Side-chain swaps in a minibinder against a Lentisphaera DUF2059 protein

The binder covered a largely helical surface of the DUF2059 domain-containing protein from Lentisphaera, where aliphatic and aromatic side chains lay among scattered polar and charged ones. The 71-residue minibinder presented two helices to it. Nothing was measured in a laboratory: all structures and outcomes were computed predictions.

Target sequence: MKRLLSLLLFFSVFFTLNAADSYTSTLAEFLEASGVTSTHKKLANDLATKFGVSTTDSKYTKVLGEQISKLNSDLTPIYKQYVTENDLKSMIKFFKSPVGKGFVDAQPEILEKSVGVISEWKSGLKDTLLKSGGDALKKSLPGFSF

Starting binder: PDPRIIIILAAFFVDQLLVYEVYHEIADEVDGDGGDGPDVYDLIELLFERIAKTTEPHLKLLKKVIRRADD

Computed backbone of the complex, before any changes:
């Protein structure tokens, strides 16, 4: 009885993992279609280039692939808690539409130019907090840090 | 468009800006190092580790906002 129940639980977990493989595949498709994976690759490539490492080097491309795969694996159980597979499919459909694809194609340049704006805004907020009693504002904005 | 999807897209854009901020924090620390820097492969691992760590707090906040939009 207990061995049969364990085998049934094992097969249920296996079939759940195959259904989760559908979610895992859909999440990976979402991360690719939305430009998230391309952003992570771009930033890793920029770091490698900073150290004189060729982004076509086989050791580097293997490590990058492993890091992307590990991240997607780590994100899957987190995303499952908050985002349904149907939501992911809806977002994939949007990002593959003409408007969504236009946004994805423009996203690296928008993000790169926006970093300077974010840095200036964050620096100005820090100065405001220092002049205005920053402890009170930190209390009002939990999770925000300098 | 569905307000849920708009909210998710807005949160997604903020998350991508935070990922760029993480990159620049790592890159700025390396530029400030006066000697042989850390191994680039350790820095790439650190980058992906920090990206993973920013995701769950962001998704948790998103869930609260989605629940209010459903109300």

Each round was built on and compared with the baseline, the best design up to that point. Swapped residues always belong to the binder, and the residues they touched to the target.

Round 1 tested R4→A + V30→S + E45→G + I51→V. R4 had formed a salt bridge with target D87, V30 touched F51, E45 touched Q67, and I51 lay against H40 and L71. Predicted affinity for the variant went down, and the baseline stayed. S30 and V51 kept their partners, but the salt bridge vanished and G45 only grazed Q67. The lost charge pair or a helix-weakening glycine may have been responsible.

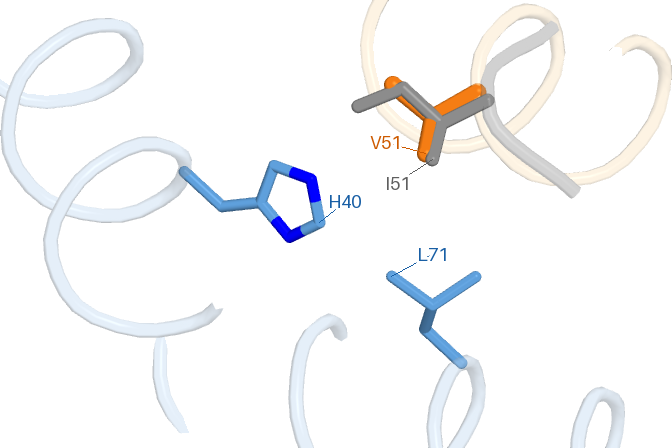
I51→V beside target H40 and L71, with the old side chain gray, the new one orange and target residues blue. In every panel, a dashed line is a polar contact in that particular model; the text counts only contacts that most of the models share.

Round 2 tested Y20→S + T55→D. Y20 had spanned target T39, L43, L111, E112 and V115, while T55 touched L75. Due to these swaps, the modelled interaction was severely undermined, and both were dropped. S20 just reached target L43, and D55 remained against L75. Removing a broad aromatic contact and putting a charge beside leucine were both plausible costs.

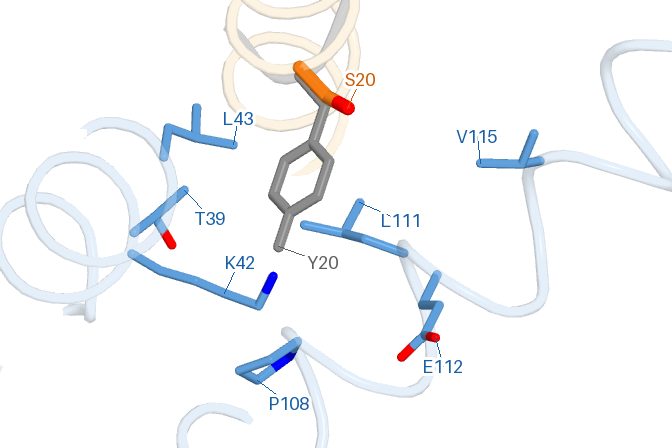
Y20→S amid target T39, L43, L111, E112 and V115.

Round 3 tested Q16→D + E21→D + L47→M + F48→I. Q16 had hydrogen-bonded to target T39, E21 paired with K122, L47 touched L43, and F48 nestled among H40, L64, Q67, I68 and L71. Once these were in the sequence, predicted affinity was far lower, and the variant was discarded. It could not be placed reliably on the target, so no contacts were available to explain the loss.

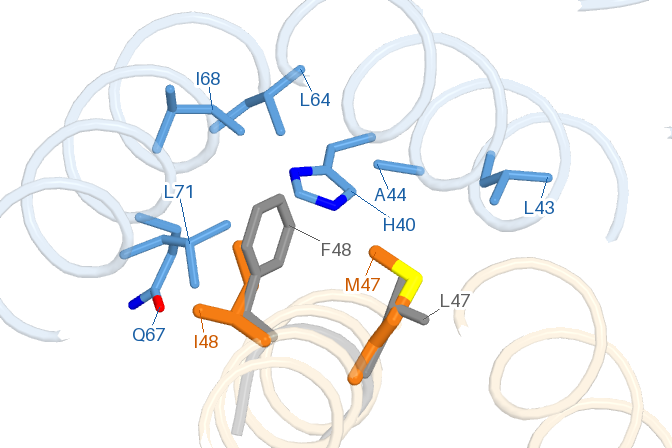
F48→I and L47→M near target H40, L43, L64, I68 and L71.

Round 4 tested Y23→L + H24→Q + V40→P + Y41→E. Y23 had covered target L43, D46 and L47, H24 touched V115, V40 touched F51, and Y41 met K59, Y60 and V63. Predicted affinity fell steeply, leaving the baseline in place. The model found no dependable binding arrangement. Losing both tyrosine rings was a possible cause, though an unconfirmed one.

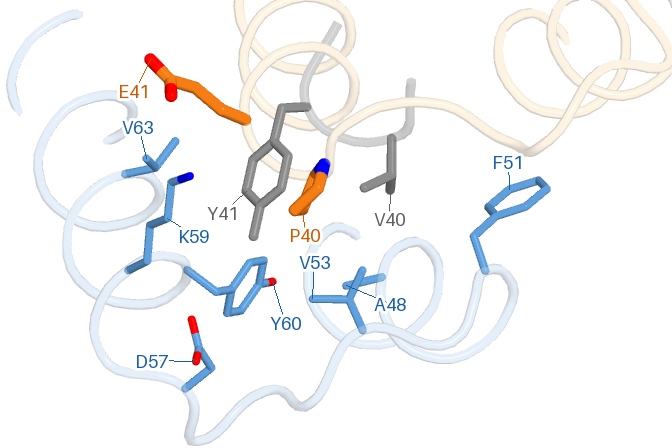
Y41→E and V40→P near target F51, K59, Y60 and V63.

Round 5 tested P57→A + H58→N + K64→E + I66→L, all at helix 2 positions without steady target contact. Due to this set, the predicted interaction was reinforced, and the variant became the baseline. L66 brushed target Y82, while in helix 1, binder I5, I8 and L9 gained contacts with target S90, D87 and M91, respectively. Replacing proline may have steadied helix 2, but the effect appeared indirect and no swap was isolated.

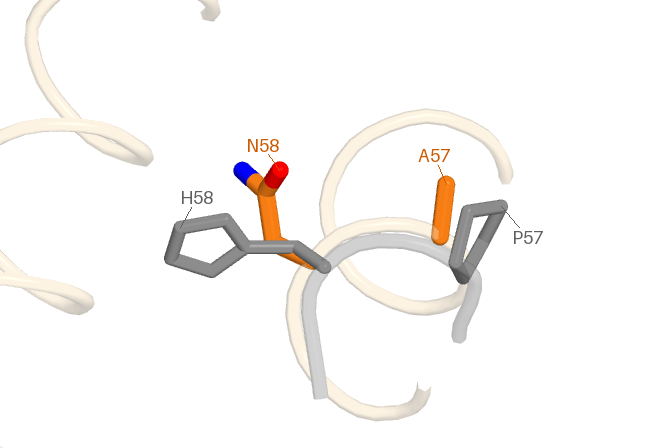
P57→A and H58→N, with no target residue close enough to draw.

Round 6 tested I5→M + F12→A. I5 had touched target S90, and F12 lay against F30, S34 and V36. Once both were present, predicted affinity was higher, and they were carried forward. M5 reached target M91 as well as S90, whereas A12 only skimmed F30 and V36. Flexible methionine may have fitted better, or removing the ring may have eased crowding.

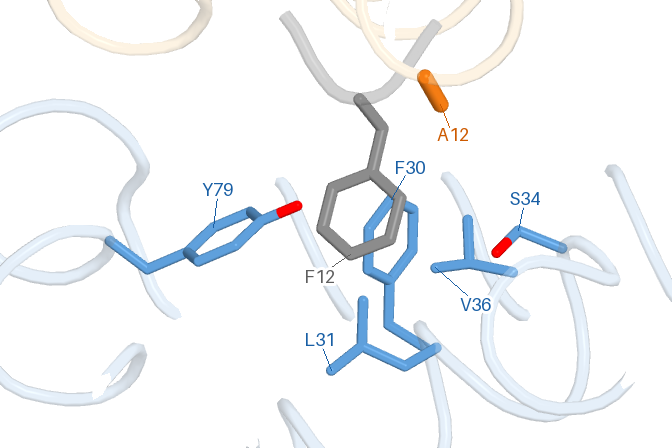
F12→A facing target F30, S34 and V36.

Round 7 tested K63→Y + E64→M. K63 had rested on target Y82, and E64 had no regular partner. Predicted affinity stayed about the same, and neither swap was kept. Y63 still met Y82 and M64 found no lasting contact, suggesting that extra hydrophobic bulk had little to engage here.

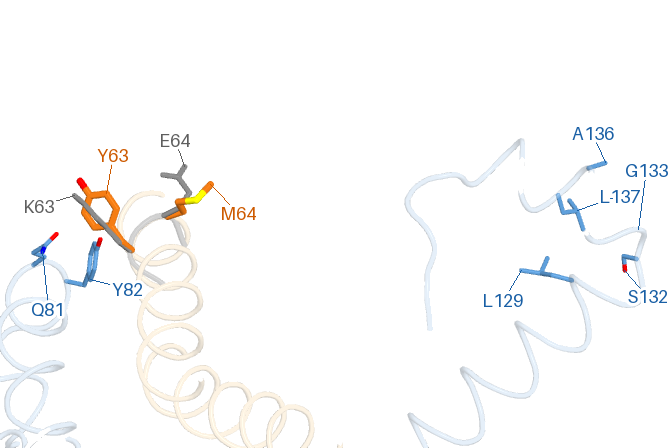
K63→Y and E64→M near target Q81, Y82 and L129.

Round 8 tested V14→M + I26→V + L43→A + E56→K. V14 had no steady partner, I26 grazed target L47, binder L43 touched target L47 and F51, and E56 touched I78. Due to these swaps, the computed interaction was reinforced, and all entered the baseline. Their own partners did not change, but binder R4 gained a hydrogen bond to the target Y82 backbone, A27 met K50, and V40 met A48. Binder L47 lost target L43. Smaller side chains may have let the helices settle differently, although no single swap could be credited.

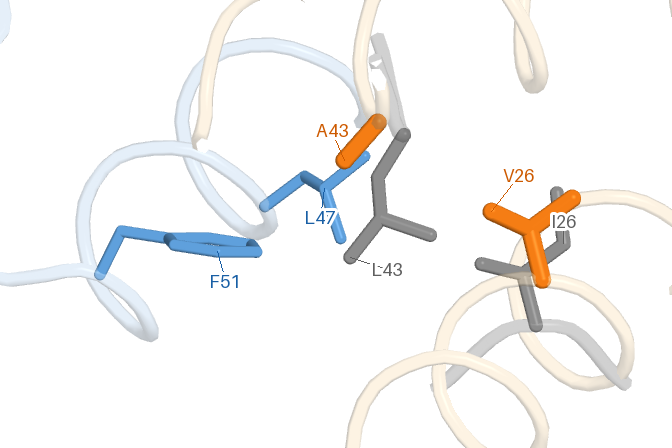
L43→A and I26→V beside target L47 and F51.

Round 9 tested L9→A + V40→P. L9 had touched target M91, F94 and F95, and V40 touched A48, F51 and V53. Once these were introduced, predicted affinity was essentially unchanged, as was the baseline. A9 kept only faint contacts, P40 retained target F51 and V53, and binder Q16 and Y41 gained hydrogen bonds to the target backbone. Proline was probably tolerated because it sat near the start of helix 2, which also made it a less likely culprit in round 4.

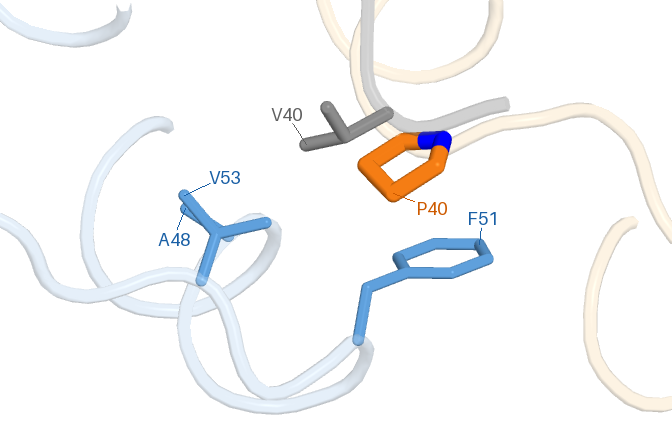
V40→P beside target A48, F51 and V53.

Round 10 tested Q16→M + L17→S + E21→V + K63→E. Q16 had hydrogen-bonded to target T39 and Q107, L17 touched L111 and I118, E21 paired with K122, and K63 touched Y82. Predicted affinity held roughly level, and the set was not adopted. M16 lay along target V36, T39 and L111, S17 largely lost contact, V21 met I118, and E63 hydrogen-bonded to Y82. Binder E25 took over the K122 salt bridge, so gains plausibly offset losses.

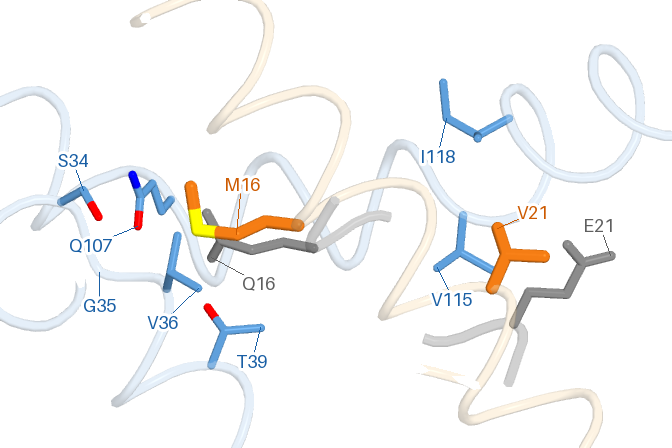
Q16→M and E21→V near target V36, T39, Q107 and I118.

Round 11 tested M5→G + I8→V + L9→I + A52→Y. M5 had touched target S90 and M91, I8 touched F30, V83, D87 and M91, L9 touched M91, F94 and F95, and A52 grazed L71. Due to these changes, the modelled interaction was undermined, and they were dropped. I9 kept its partners, but G5 and V8 retained only M91, and binder R4 lost its backbone hydrogen bond. New contacts from Y52 to target L71, D74, L75 and I78 apparently could not repay the thinner packing at the start of helix 1.

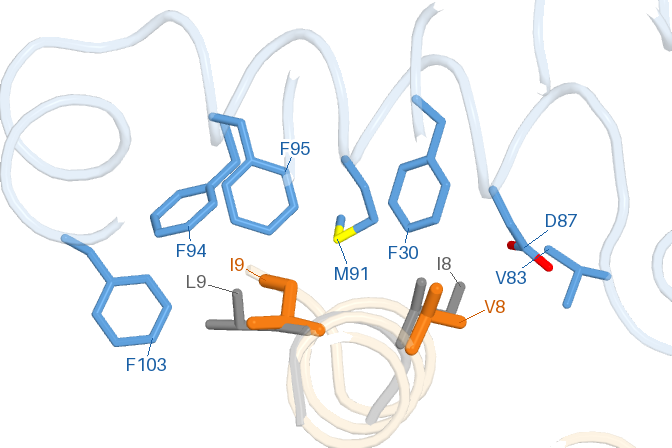
L9→I and I8→V near target F30, M91, F94 and F95.

Round 12 tested V19→T + T55→M. V19 had touched target H40, and T55 touched L75. Once both were in place, predicted affinity was about the same, and the baseline stood. T19 added target L43 and M55 added H40. Both sites seemed to accept these uncharged replacements without benefiting from the extra contact.

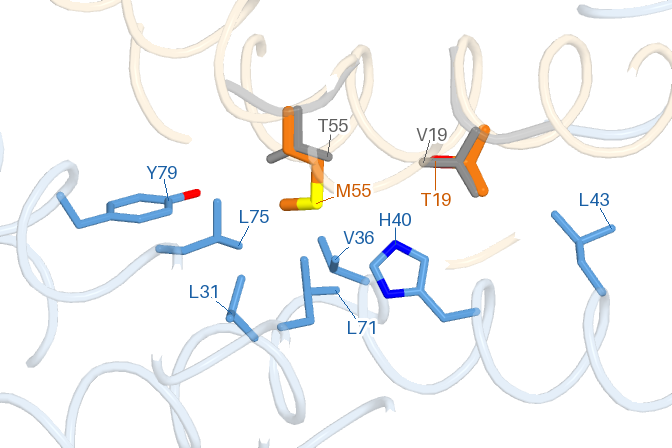
T55→M and V19→T near target H40, L43 and L75.

Round 13 tested A27→D + I51→S. A27 had touched target K50, and I51 lay against H40 and L71. Predicted affinity dropped sharply, and the pair was rejected. D27 formed a salt bridge with K50, while S51 hydrogen-bonded to H40 but lost L71. The polar bonds probably failed to replace nonpolar packing, consistent with the decline when position 51 was shortened in round 1.

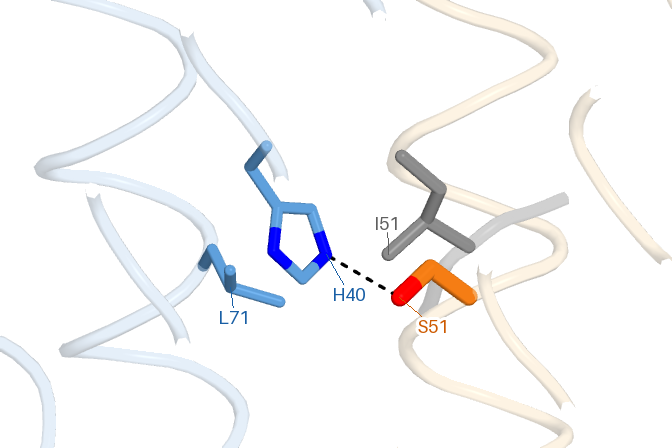
I51→S beside target H40 and L71.

Round 14 tested F13→Y + Y23→N + V40→Y + L66→H. F13 had touched target F103, Q107, I110 and L111, and Y23 covered L43, D46 and L47. V40 touched A48, F51 and V53, and L66 touched Y82. Due to this set, the predicted interaction was badly undermined, so the baseline remained. Y13 lost F103 and Q107, N23 kept only target L43, Y40 traded A48 for Y60, and H66 disengaged. A hydroxyl may have suited the greasy site at 13 poorly, and asparagine likely covered too little at 23.

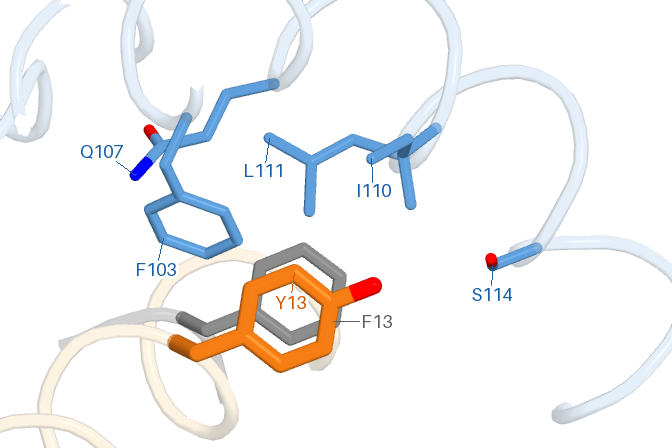
F13→Y among target F103, Q107, I110 and L111.

Round 15 tested F13→L + Y41→I + F48→H + K56→H. F13 had occupied the target site between F103 and L111, Y41 met K59, Y60 and V63, F48 contacted H40, A44, L64, Q67, I68 and L71, and K56 touched I78. Once these were in the sequence, predicted affinity was much lower, and none was kept. L13 retained only F103, I41 only V63, and H48 only Q67 and L71, although H56 gained a hydrogen bond to Y82. Smaller or more polar replacements probably underfilled the aromatic sites.

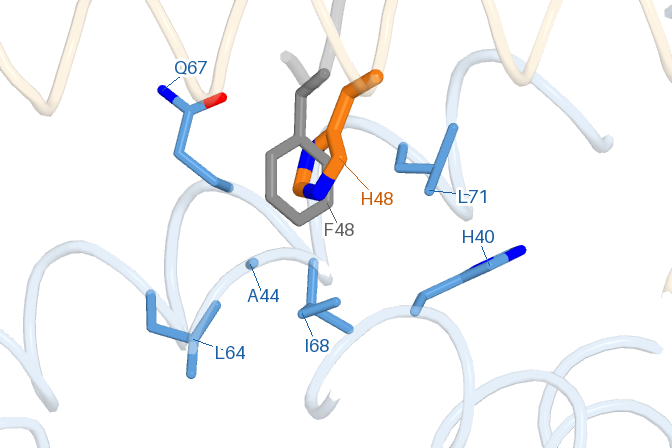
F48→H among target H40, A44, L64, Q67, I68 and L71.

Round 16 tested L9→F + P38→E. L9 had touched target M91, F94 and F95, and P38, in the binder's loop, skimmed F51. Predicted affinity hardly moved, and the baseline was retained. F9 also reached F103, and E38 formed a salt bridge with K59. Together with round 9, this suggested that size mattered little at position 9; the charge pair was perhaps too exposed to help.

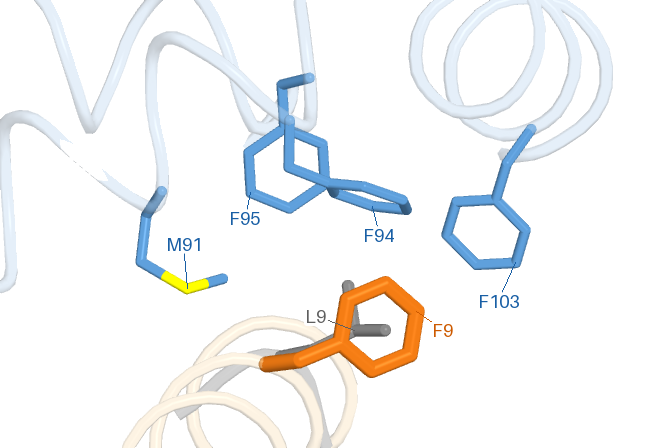
L9→F beside target M91, F94, F95 and F103.

Round 17 tested V40→L + K63→R. V40 had touched target A48, F51 and V53, and K63 touched Y82. With these swaps, the computed interaction was largely undisturbed, and they were not carried forward. L40 added target L47 and R63 stayed on Y82, but binder A27, I44 and L47 each lost a partner. The changes appeared to redistribute contact without improving the fit.

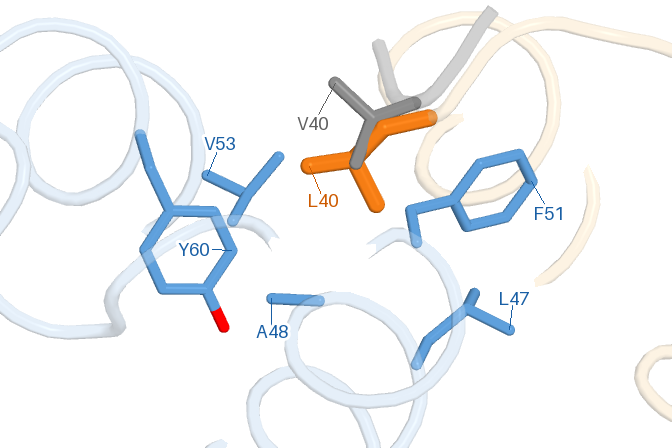
V40→L near target L47, A48, F51 and V53.

The best design was the round 8 baseline, which combined the swaps of rounds 5, 6 and 8. Its interface was modelled with confidence, and its predicted binding was far better than that of the starting binder.

Final binder: PDPRMIIILAAAFMDQLLVYEVYHEVADEVDGDGGDGPDVYDAIELLFERIAKTTKANLKLLKEVLRRADD

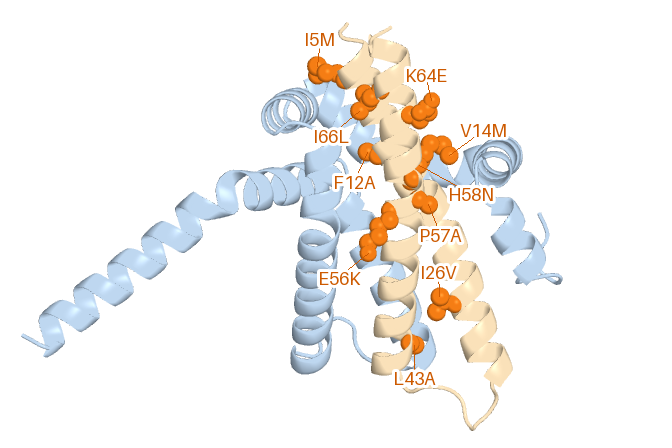
The final complex, with the target pale blue, the binder pale orange and side chains that differ from the start shown as orange spheres.

Overall, the predictions favored aromatic side chains spread along both binder helices: F13 against target F103, I110 and L111; Y20 against T39, L43 and L111; Y23 against L43, D46 and L47; Y41 against K59, Y60 and V63; and F48 against H40, L64, I68 and L71. Every variant that replaced one fared far worse, though always alongside other swaps. The predictions also favored full-sized nonpolar residues at binder positions 5, 8 and 51, and R4 paired with target D87. The best design had alanine at binder positions 12 and 43, and no proline at 57.

Binder positions 9 and 63 accepted varied side chains, 40 accepted proline or leucine, and the polar bonds of Q16 and E21 appeared replaceable when other contacts compensated. The predictions argued against shrinking the aromatic anchors or making them more polar, placing glycine within the helices, setting aspartate against target L75, and trading nonpolar packing for a new hydrogen bond or salt bridge.